Designing a minibinder against a MarR-type helix-turn-helix protein

An arginine stands out from a helix of the target, an HTH marR-type domain-containing protein from Actinomycetes, offering a charged tip for salt bridges and a long stem for packing. The structures here are computed, and every effect reflects a model's assessment of the interface rather than a measurement.

Target sequence: MTDIPGLGNTLVCLSTMIQRRYAQICADHDLTVAQAQLLCLVKDRPRRLGELSHLLGLAKPGLSGLIDRTERRGLVQRVSCAQDRRACDLTSTPLGKEIGDALHADVGARLPEIVADLPADDRATFAGLAAEITGCH

Starting binder, 80 residues: SSSSSRQQIGIEILRAIYSIFKNLDNSGKLNARIAEEILDFLEQFMSQFVDDDDDDYKEFLAVYKEIQKKMMNKLDKLRQ

Predicted complex (target, then binder):
């Protein structure tokens, strides 16, 4: 019946730690968090702009602005959808794929440092529980 | 409060954001990274402020687009 006291506040603190560290790693790759999120969503497959709007929580004009800035850096490009010419897809360029993969690898190497002080068994338990909560394997 | 009153407040906020951007530029403190962060904030603000189904925000969107274009032009120069 009783909830674990303080869990909600602890989750907020953890989220803040994760996001601050993630922003630092993105900055090392000369990306804002928004640009990094956009790039990671498209580096492995094209996505419809409507899908990106929902995933990023941006209205169409705001998404268009983010895409324009990222495209001017040569990291993404708009393409017409072969199955629906009224739809626009976004894909990564070869440079965008390279930078997105480097960021992904760097996040994988550095973000776990937030739990490095836990004993090994506790880190393994944390990783398993986080995977269950997020549905990521 | 009416959507017209809310729209005018939003326009004032857009102009304040642009004023901050210009002040940083005029003082020599604006670089490409800072410009991109301000543009991210502008786009997030616009997205949370405007409902996609609401026609009452046409003036707000026009001001947003004008400011966004000016900031983008400056960012292009900073990236050169």
């Amino acid at each position: 019946m009783t909830d674990i006291p303080g869990l909600g506040n602890t989750l907020v603190c953890l989220s803040t730690m994760i996001q601050r560290r993630y922003a630092q790693i993105c900055a090392d790759h000369d990306l804002t968090v928004a640009q990094a999120q956009l790039l990671c969503l498209v580096k492995d497959r094209p996505r419809r702009l409507g899908e990106l709007s929902h995933l990023l929580g941006l209205a169409k004009p705001g998404l268009s602005g983010l895409i324009d800035r990222t495209e001017r850096r040569g990291l993404v490009q708009r393409v017409s959808c072969a199955q629906d010419r009224r739809a626009c897809d976004l894909t990564s360029t070869p440079l965008g794929k390279e930078i997105g993969d480097a960021l992904h690898a760097d996040v994988g190497a550095r973000l776990p440092e937030i739990v490095a002080d836990l004993p090994a068994d506790d880190r393994a338990t944390f990783a398993g529980l986080a995977a269950e909560i997020t549905g990521c394997h | 409060s009416s959507s017209s009153s809310r729209q005018q407040i939003g326009i004032e906020i857009l102009r304040a954001i642009y004023s901050i951007f210009k002040n940083l530029d005029n003082s020599g403190k604006l670089n490409a990274r800072i410009a991109e962060e301000i543009l991210d904030f502008l786009e997030q603000f616009m997205s949370q402020f405007v409902d996609d189904d609401d026609d009452d925000y046409k003036e707000f969107l026009a001001v947003y687009k004008e400011i966004q274009k000016k900031m983008m032009n400056k960012l292009d120069k900073l990236r050169q």

That arginine is the target's Arg69, with Arg72 and Arg73 nearby and a largely uncharged patch around Ala59, Pro61 and Gly62. The binder meets this site with its second helix (including positions 33 to 47) and third (including 61 to 79). Each mutant is made from the running best, initially the starting binder, and compared with it. Only gains are carried forward.

What does L39R do, given that binder Leu39 rests against target Arg69? Prediction: a large loss. The binder can no longer be placed reliably, probably because the new arginine repels Arg69.

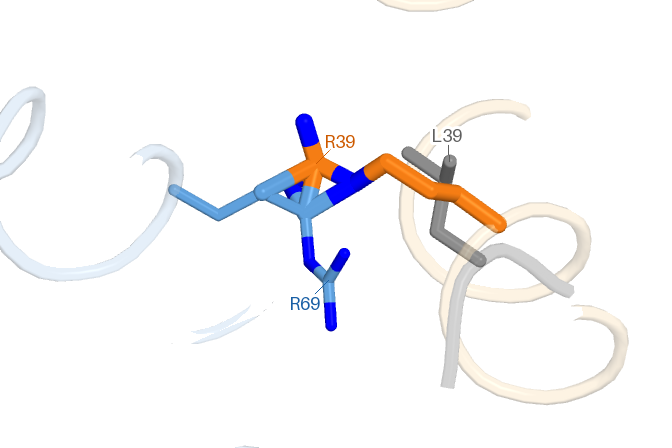
L39R beside target Arg69, with the old side chain gray, the new one orange and the target blue. Each close-up shows one of several predicted models, with close polar atoms joined by dashes; some don't hold up in repeat predictions, and the text doesn't count them.

How does E36Y fare, when binder Glu36 hydrogen-bonds to target Gln35 and pairs with Arg69? Prediction: the effect is strongly negative. Tyrosine lies against the target's Thr32, Arg69 and Arg73, and contacts shift elsewhere. Packing seems a poor substitute for the acid's polar interactions.

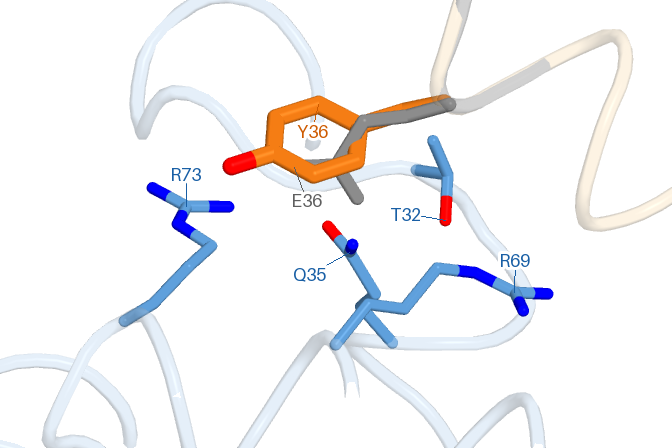
E36Y with target Thr32, Gln35, Arg69 and Arg73.

What follows from E37H, D40F, Q44Y and R79K? Binder Glu37 touches target Thr32, Asp40 engages Thr32, Ala34 and Arg69, Gln44 grazes Leu58, and Arg79 meets Asp30 and Arg73. Prediction: a large loss, with no dependable complex. Losing Asp40's hydrogen bond and salt bridge may contribute, though no replacement is isolated.

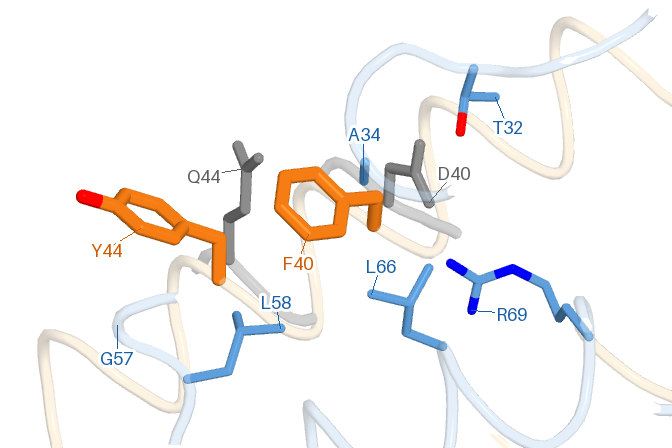
D40F and Q44Y near target Thr32, Ala34, Leu58 and Arg69.

What about M72D, where binder Met72 lies against the target's Asp68, Arg69 and Arg72? Prediction: a gain, making this the running best. The aspartate forms a salt bridge with target Arg72, while binder Glu36 switches from target Arg69 to Arg73. An added acid plausibly suits this cluster of positive charges.

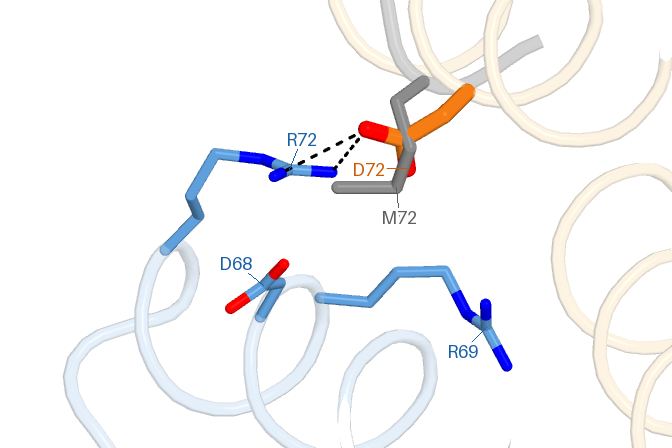
M72D facing target Asp68, Arg69 and Arg72.

How do E36I, L39E, D40E and M46Y act together? Binder Glu36 engages target Gln35 and Arg73, Leu39 and Asp40 meet Arg69, and Met46 covers Ala59 and Pro61. Prediction: a large loss. No trustworthy arrangement emerges, so contacts cannot assign the blame.

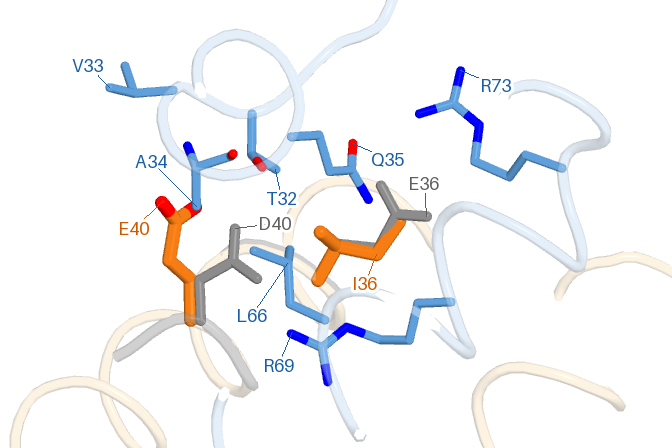
D40E and E36I, overlaid on the earlier pose, near target Thr32, Gln35 and Arg69.

What happens with E36Q alone, at the binder glutamate that bonds to target Gln35 and Arg73? Prediction: a strongly negative effect, leaving the binder's placement uncertain. Glutamine keeps roughly the same shape, which suggests that negative charge matters here.

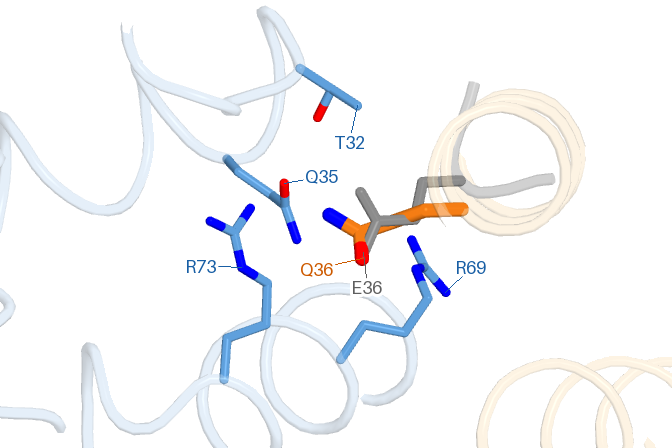
E36Q among target Thr32, Gln35, Arg69 and Arg73.

What comes of R33D, L39F, E43R and Y64F? Binder Arg33 and Tyr64 hydrogen-bond to the target backbone at Leu31 and Pro61 respectively, while Leu39 touches target Arg69 and Glu43 pairs with it. Prediction: the loss is large, and the complex is poorly defined. Reversing a charge beside Arg69 is one possible cause among several.

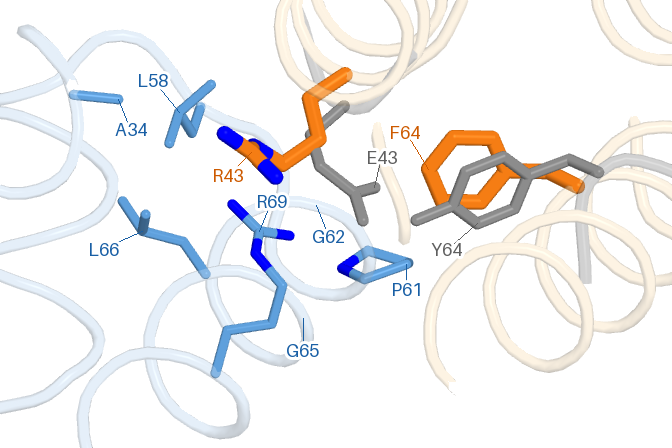
E43R and Y64F near target Pro61, Gly62 and Arg69.

What does E43T do, where binder Glu43 touches target Gly62 and forms a salt bridge with Arg69? Prediction: a loss. Threonine contacts the target's Leu58 and Gly62, and binder Tyr64 loses its hydrogen bond. The missing salt bridge is the likely cost.

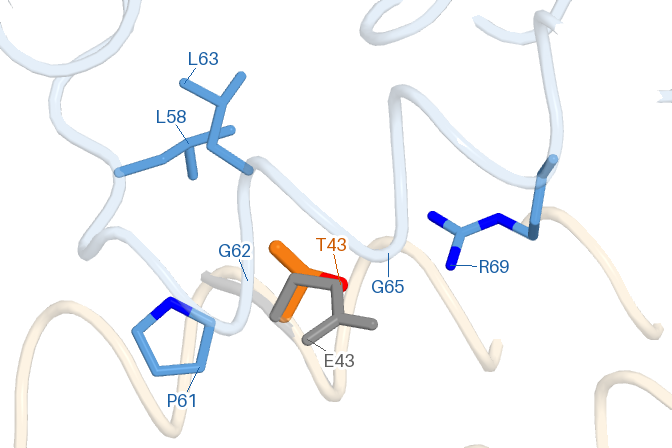
E43T with target Leu58, Gly62 and Arg69.

How does E36Y fare alongside R79K? Binder Glu36 bonds to target Gln35 and Arg73, and binder Arg79 lies against Arg73. Prediction: a large loss. Tyrosine only brushes the target's Thr32 and Arg73, and lysine finds no lasting partner. This fits the apparent need for an acid at binder position 36.

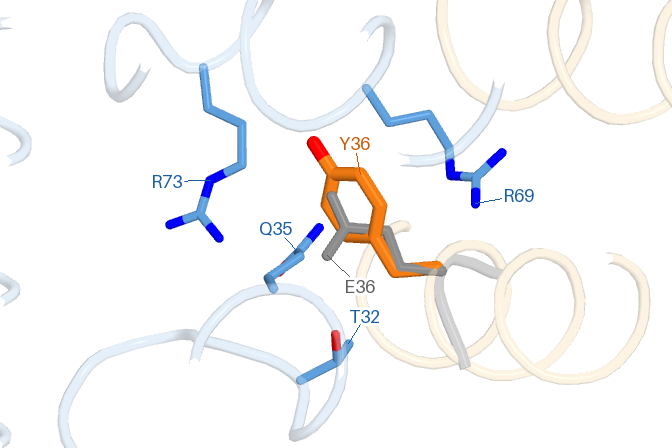
E36Y beside target Thr32, Gln35, Arg69 and Arg73.

What about L39Q with E43L, replacing binder residues that both meet target Arg69? Prediction: the effect is strongly negative. Glutamine still touches Arg69, and leucine settles against the target's Leu58, Gly62 and Leu66, but binder Tyr64 leaves target Pro61. The new nonpolar contacts apparently cannot repay what is lost, including Glu43's salt bridge.

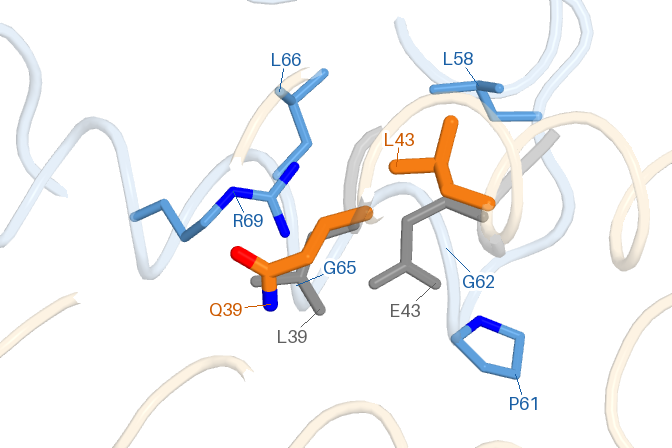
E43L and L39Q near target Leu58, Gly62, Leu66 and Arg69.

What follows from Q7S, D25N, L61D and D72M? Binder Gln7 and Asp25, in the first helix, and Leu61 have no persistent target contact, whereas Asp72 pairs with target Arg72. Prediction: a loss. Methionine again rests on the target's Arg69 and Arg72, and binder Asp61 grazes target Pro61. Undoing M72D probably contributes, though the other replacements may too.

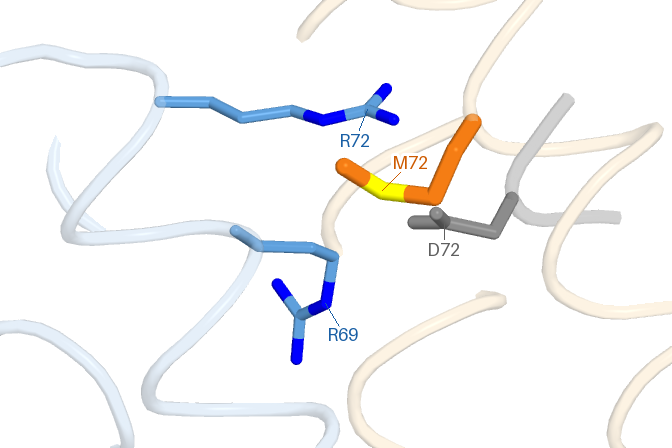
D72M facing target Arg69 and Arg72.

How do E37S, E43F, Q44M and R79K combine? In order, the old binder residues meet the target at Thr32, at Gly62 and Arg69, faintly at Leu58, and at Arg73. Prediction: a large loss, without a credible docking. Removing Glu43's charge is a reasonable suspect, but the cause remains unresolved.

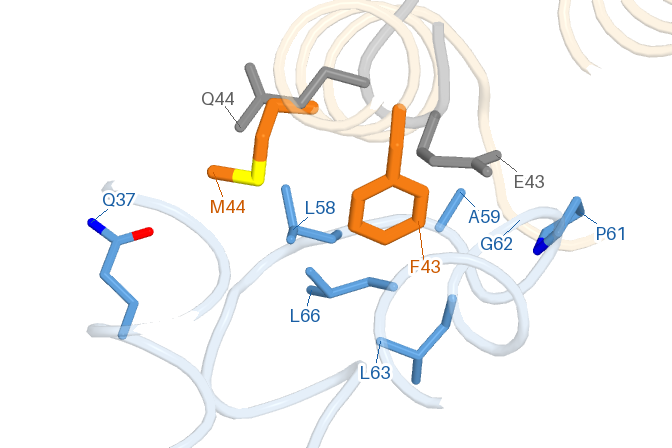
E43F and Q44M near target Leu58, Gly62 and Leu66.

What happens with E43S and R79L, when binder Glu43 meets target Gly62 and Arg69, and binder Arg79 touches target Arg73? Prediction: the effect is negative. Serine hydrogen-bonds to the Gly62 backbone, leucine holds no target contact, and binder Tyr64 loses its hydrogen bond. Again, a short polar side chain seems unable to stand in for glutamate.

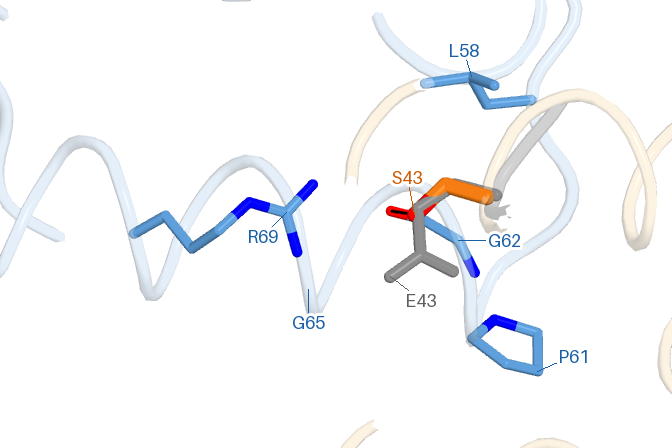
E43S with target Pro61, Gly62 and Arg69.

What do Y64F and R79I do? Binder Tyr64 rests on target Pro61 and bonds to its backbone, while binder Arg79 sits by the like-charged target Arg73. Prediction: a gain, and both enter the running best. Phenylalanine stays on Pro61, joined by binder Lys65 and a backbone hydrogen bond from binder Gln68, while isoleucine has no regular partner. Either the rearrangement around Pro61 or reduced repulsion could be responsible.

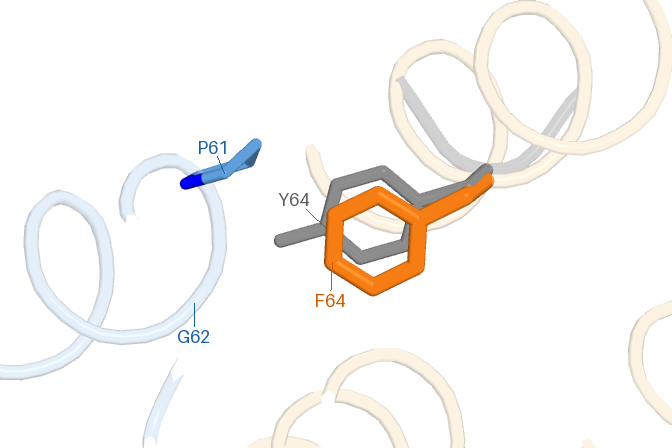
Y64F beside target Pro61 and Gly62.

What comes of R33L, L61Y, L75I and I79R? Binder Arg33 meets the target's Ala27, Leu31 and Thr32, and binder Leu75 touches target Arg69, while Leu61 and Ile79 lack stable target contacts. Prediction: the effect is positive, and this mutant becomes the running best. Leu33 nestles against the same target residues, Ile75 keeps the Arg69 contact, and Tyr61 stays off the interface. The restored Arg79 forms a salt bridge with target Asp30, despite nearby Arg73. Nonpolar packing at position 33 and that bridge may both help, but neither is tested alone.

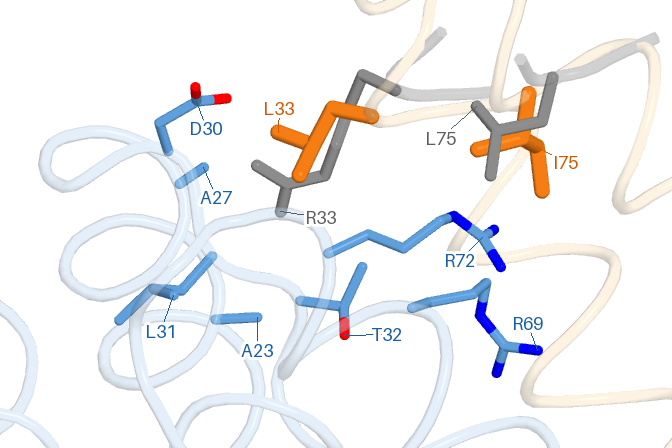
R33L and L75I near target Ala27, Leu31, Thr32 and Arg69.

How does F64E fare, where binder Phe64 leans on target Pro61? Prediction: a large loss. Glutamate makes no lasting contact, binder Met46 leaves target Ala59, and binder Gln68 loses its bond to Pro61. A charge probably suits this nonpolar neighborhood poorly, and may disturb the binder's own packing.

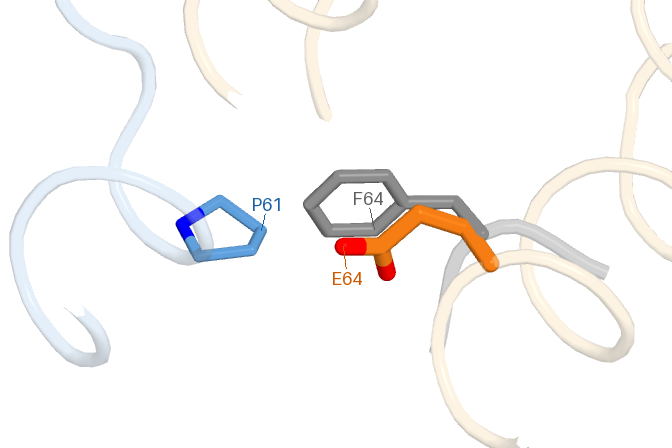
F64E beside target Pro61.

What about E37Q, where binder Glu37 lies against target Thr32? Prediction: essentially no change, so the running best stands. Glutamine keeps the contact, suggesting that charge is dispensable here. Binder Phe64 also slips off target Pro61, so that contact alone is unlikely to explain the F64E result.

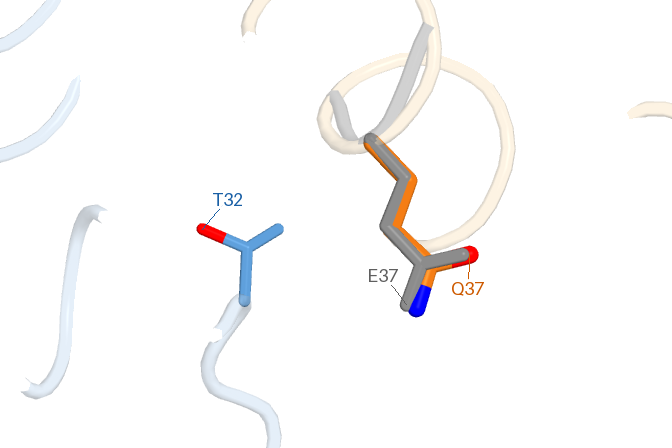
E37Q beside target Thr32.

What follows from E37R, E43D, S47D and D72P? Binder Glu37 touches target Thr32, Glu43 pairs with Arg69, Ser47 meets Leu58 and bonds to the Ala59 backbone, and Asp72 pairs with Arg72. Prediction: a strongly negative effect, with no reliable placement. Proline in a helix or a shorter acid at position 43 might each do harm, but the replacements cannot be separated.

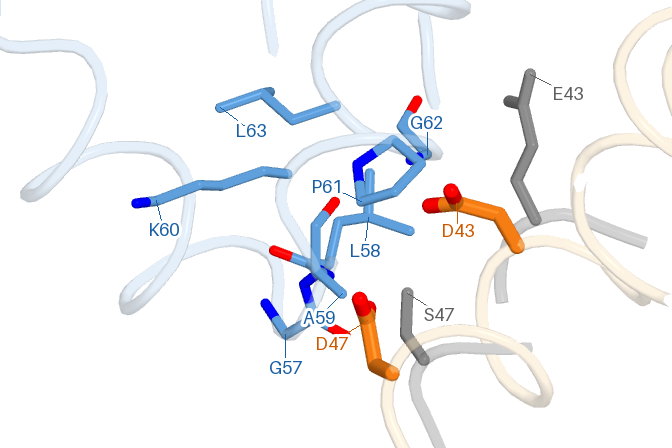
E43D and S47D, overlaid on the earlier pose, near target Leu58, Ala59 and Gly62.

The overall best design carries R33L, L61Y, Y64F, M72D and L75I, with binder position 79 back to its original arginine. It shows a large predicted gain over the start, and its interface is modelled with confidence.

Final sequence: SSSSSRQQIGIEILRAIYSIFKNLDNSGKLNALIAEEILDFLEQFMSQFVDDDDDDYKEFYAVFKEIQKKMDNKIDKLRQ

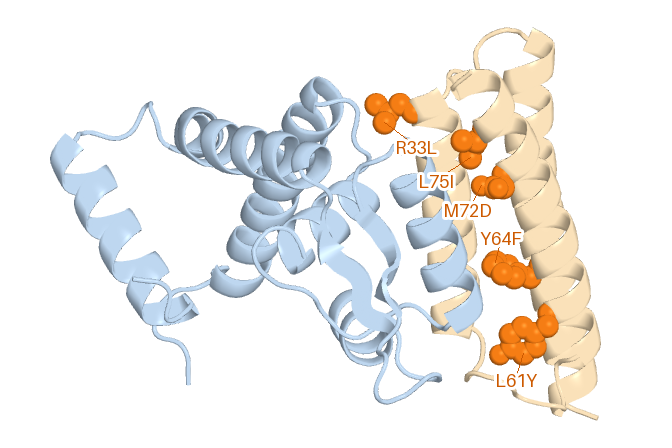
The final complex, with the target pale blue, the binder pale orange and side chains that differ from the start as orange spheres.

The predictions favor a binder that brings acids to the target's arginine-rich face. On the binder, Asp40 and Glu43 pair with target Arg69, while Asp72 and Asp76 pair with target Arg72. Binder Glu36 hydrogen-bonds to target Gln35 and appears to need its charge even without a fixed salt bridge. Single replacements support the acids at 36, 43 and 72 most directly, whereas position 37 tolerates glutamine.

Around these charges, the favored design places nonpolar side chains: binder Leu39 and Ile75 against target Arg69, Leu33 by target Ala27 and Leu31, and Met46 and Phe64 at target Pro61. Binder Ser47 and Gln68 add hydrogen bonds to the target backbone. The predictions argue against a positive charge at binder position 39, an acid at 64, and trading the glutamates at 36 or 43 for neutral side chains, even ones that make new contacts.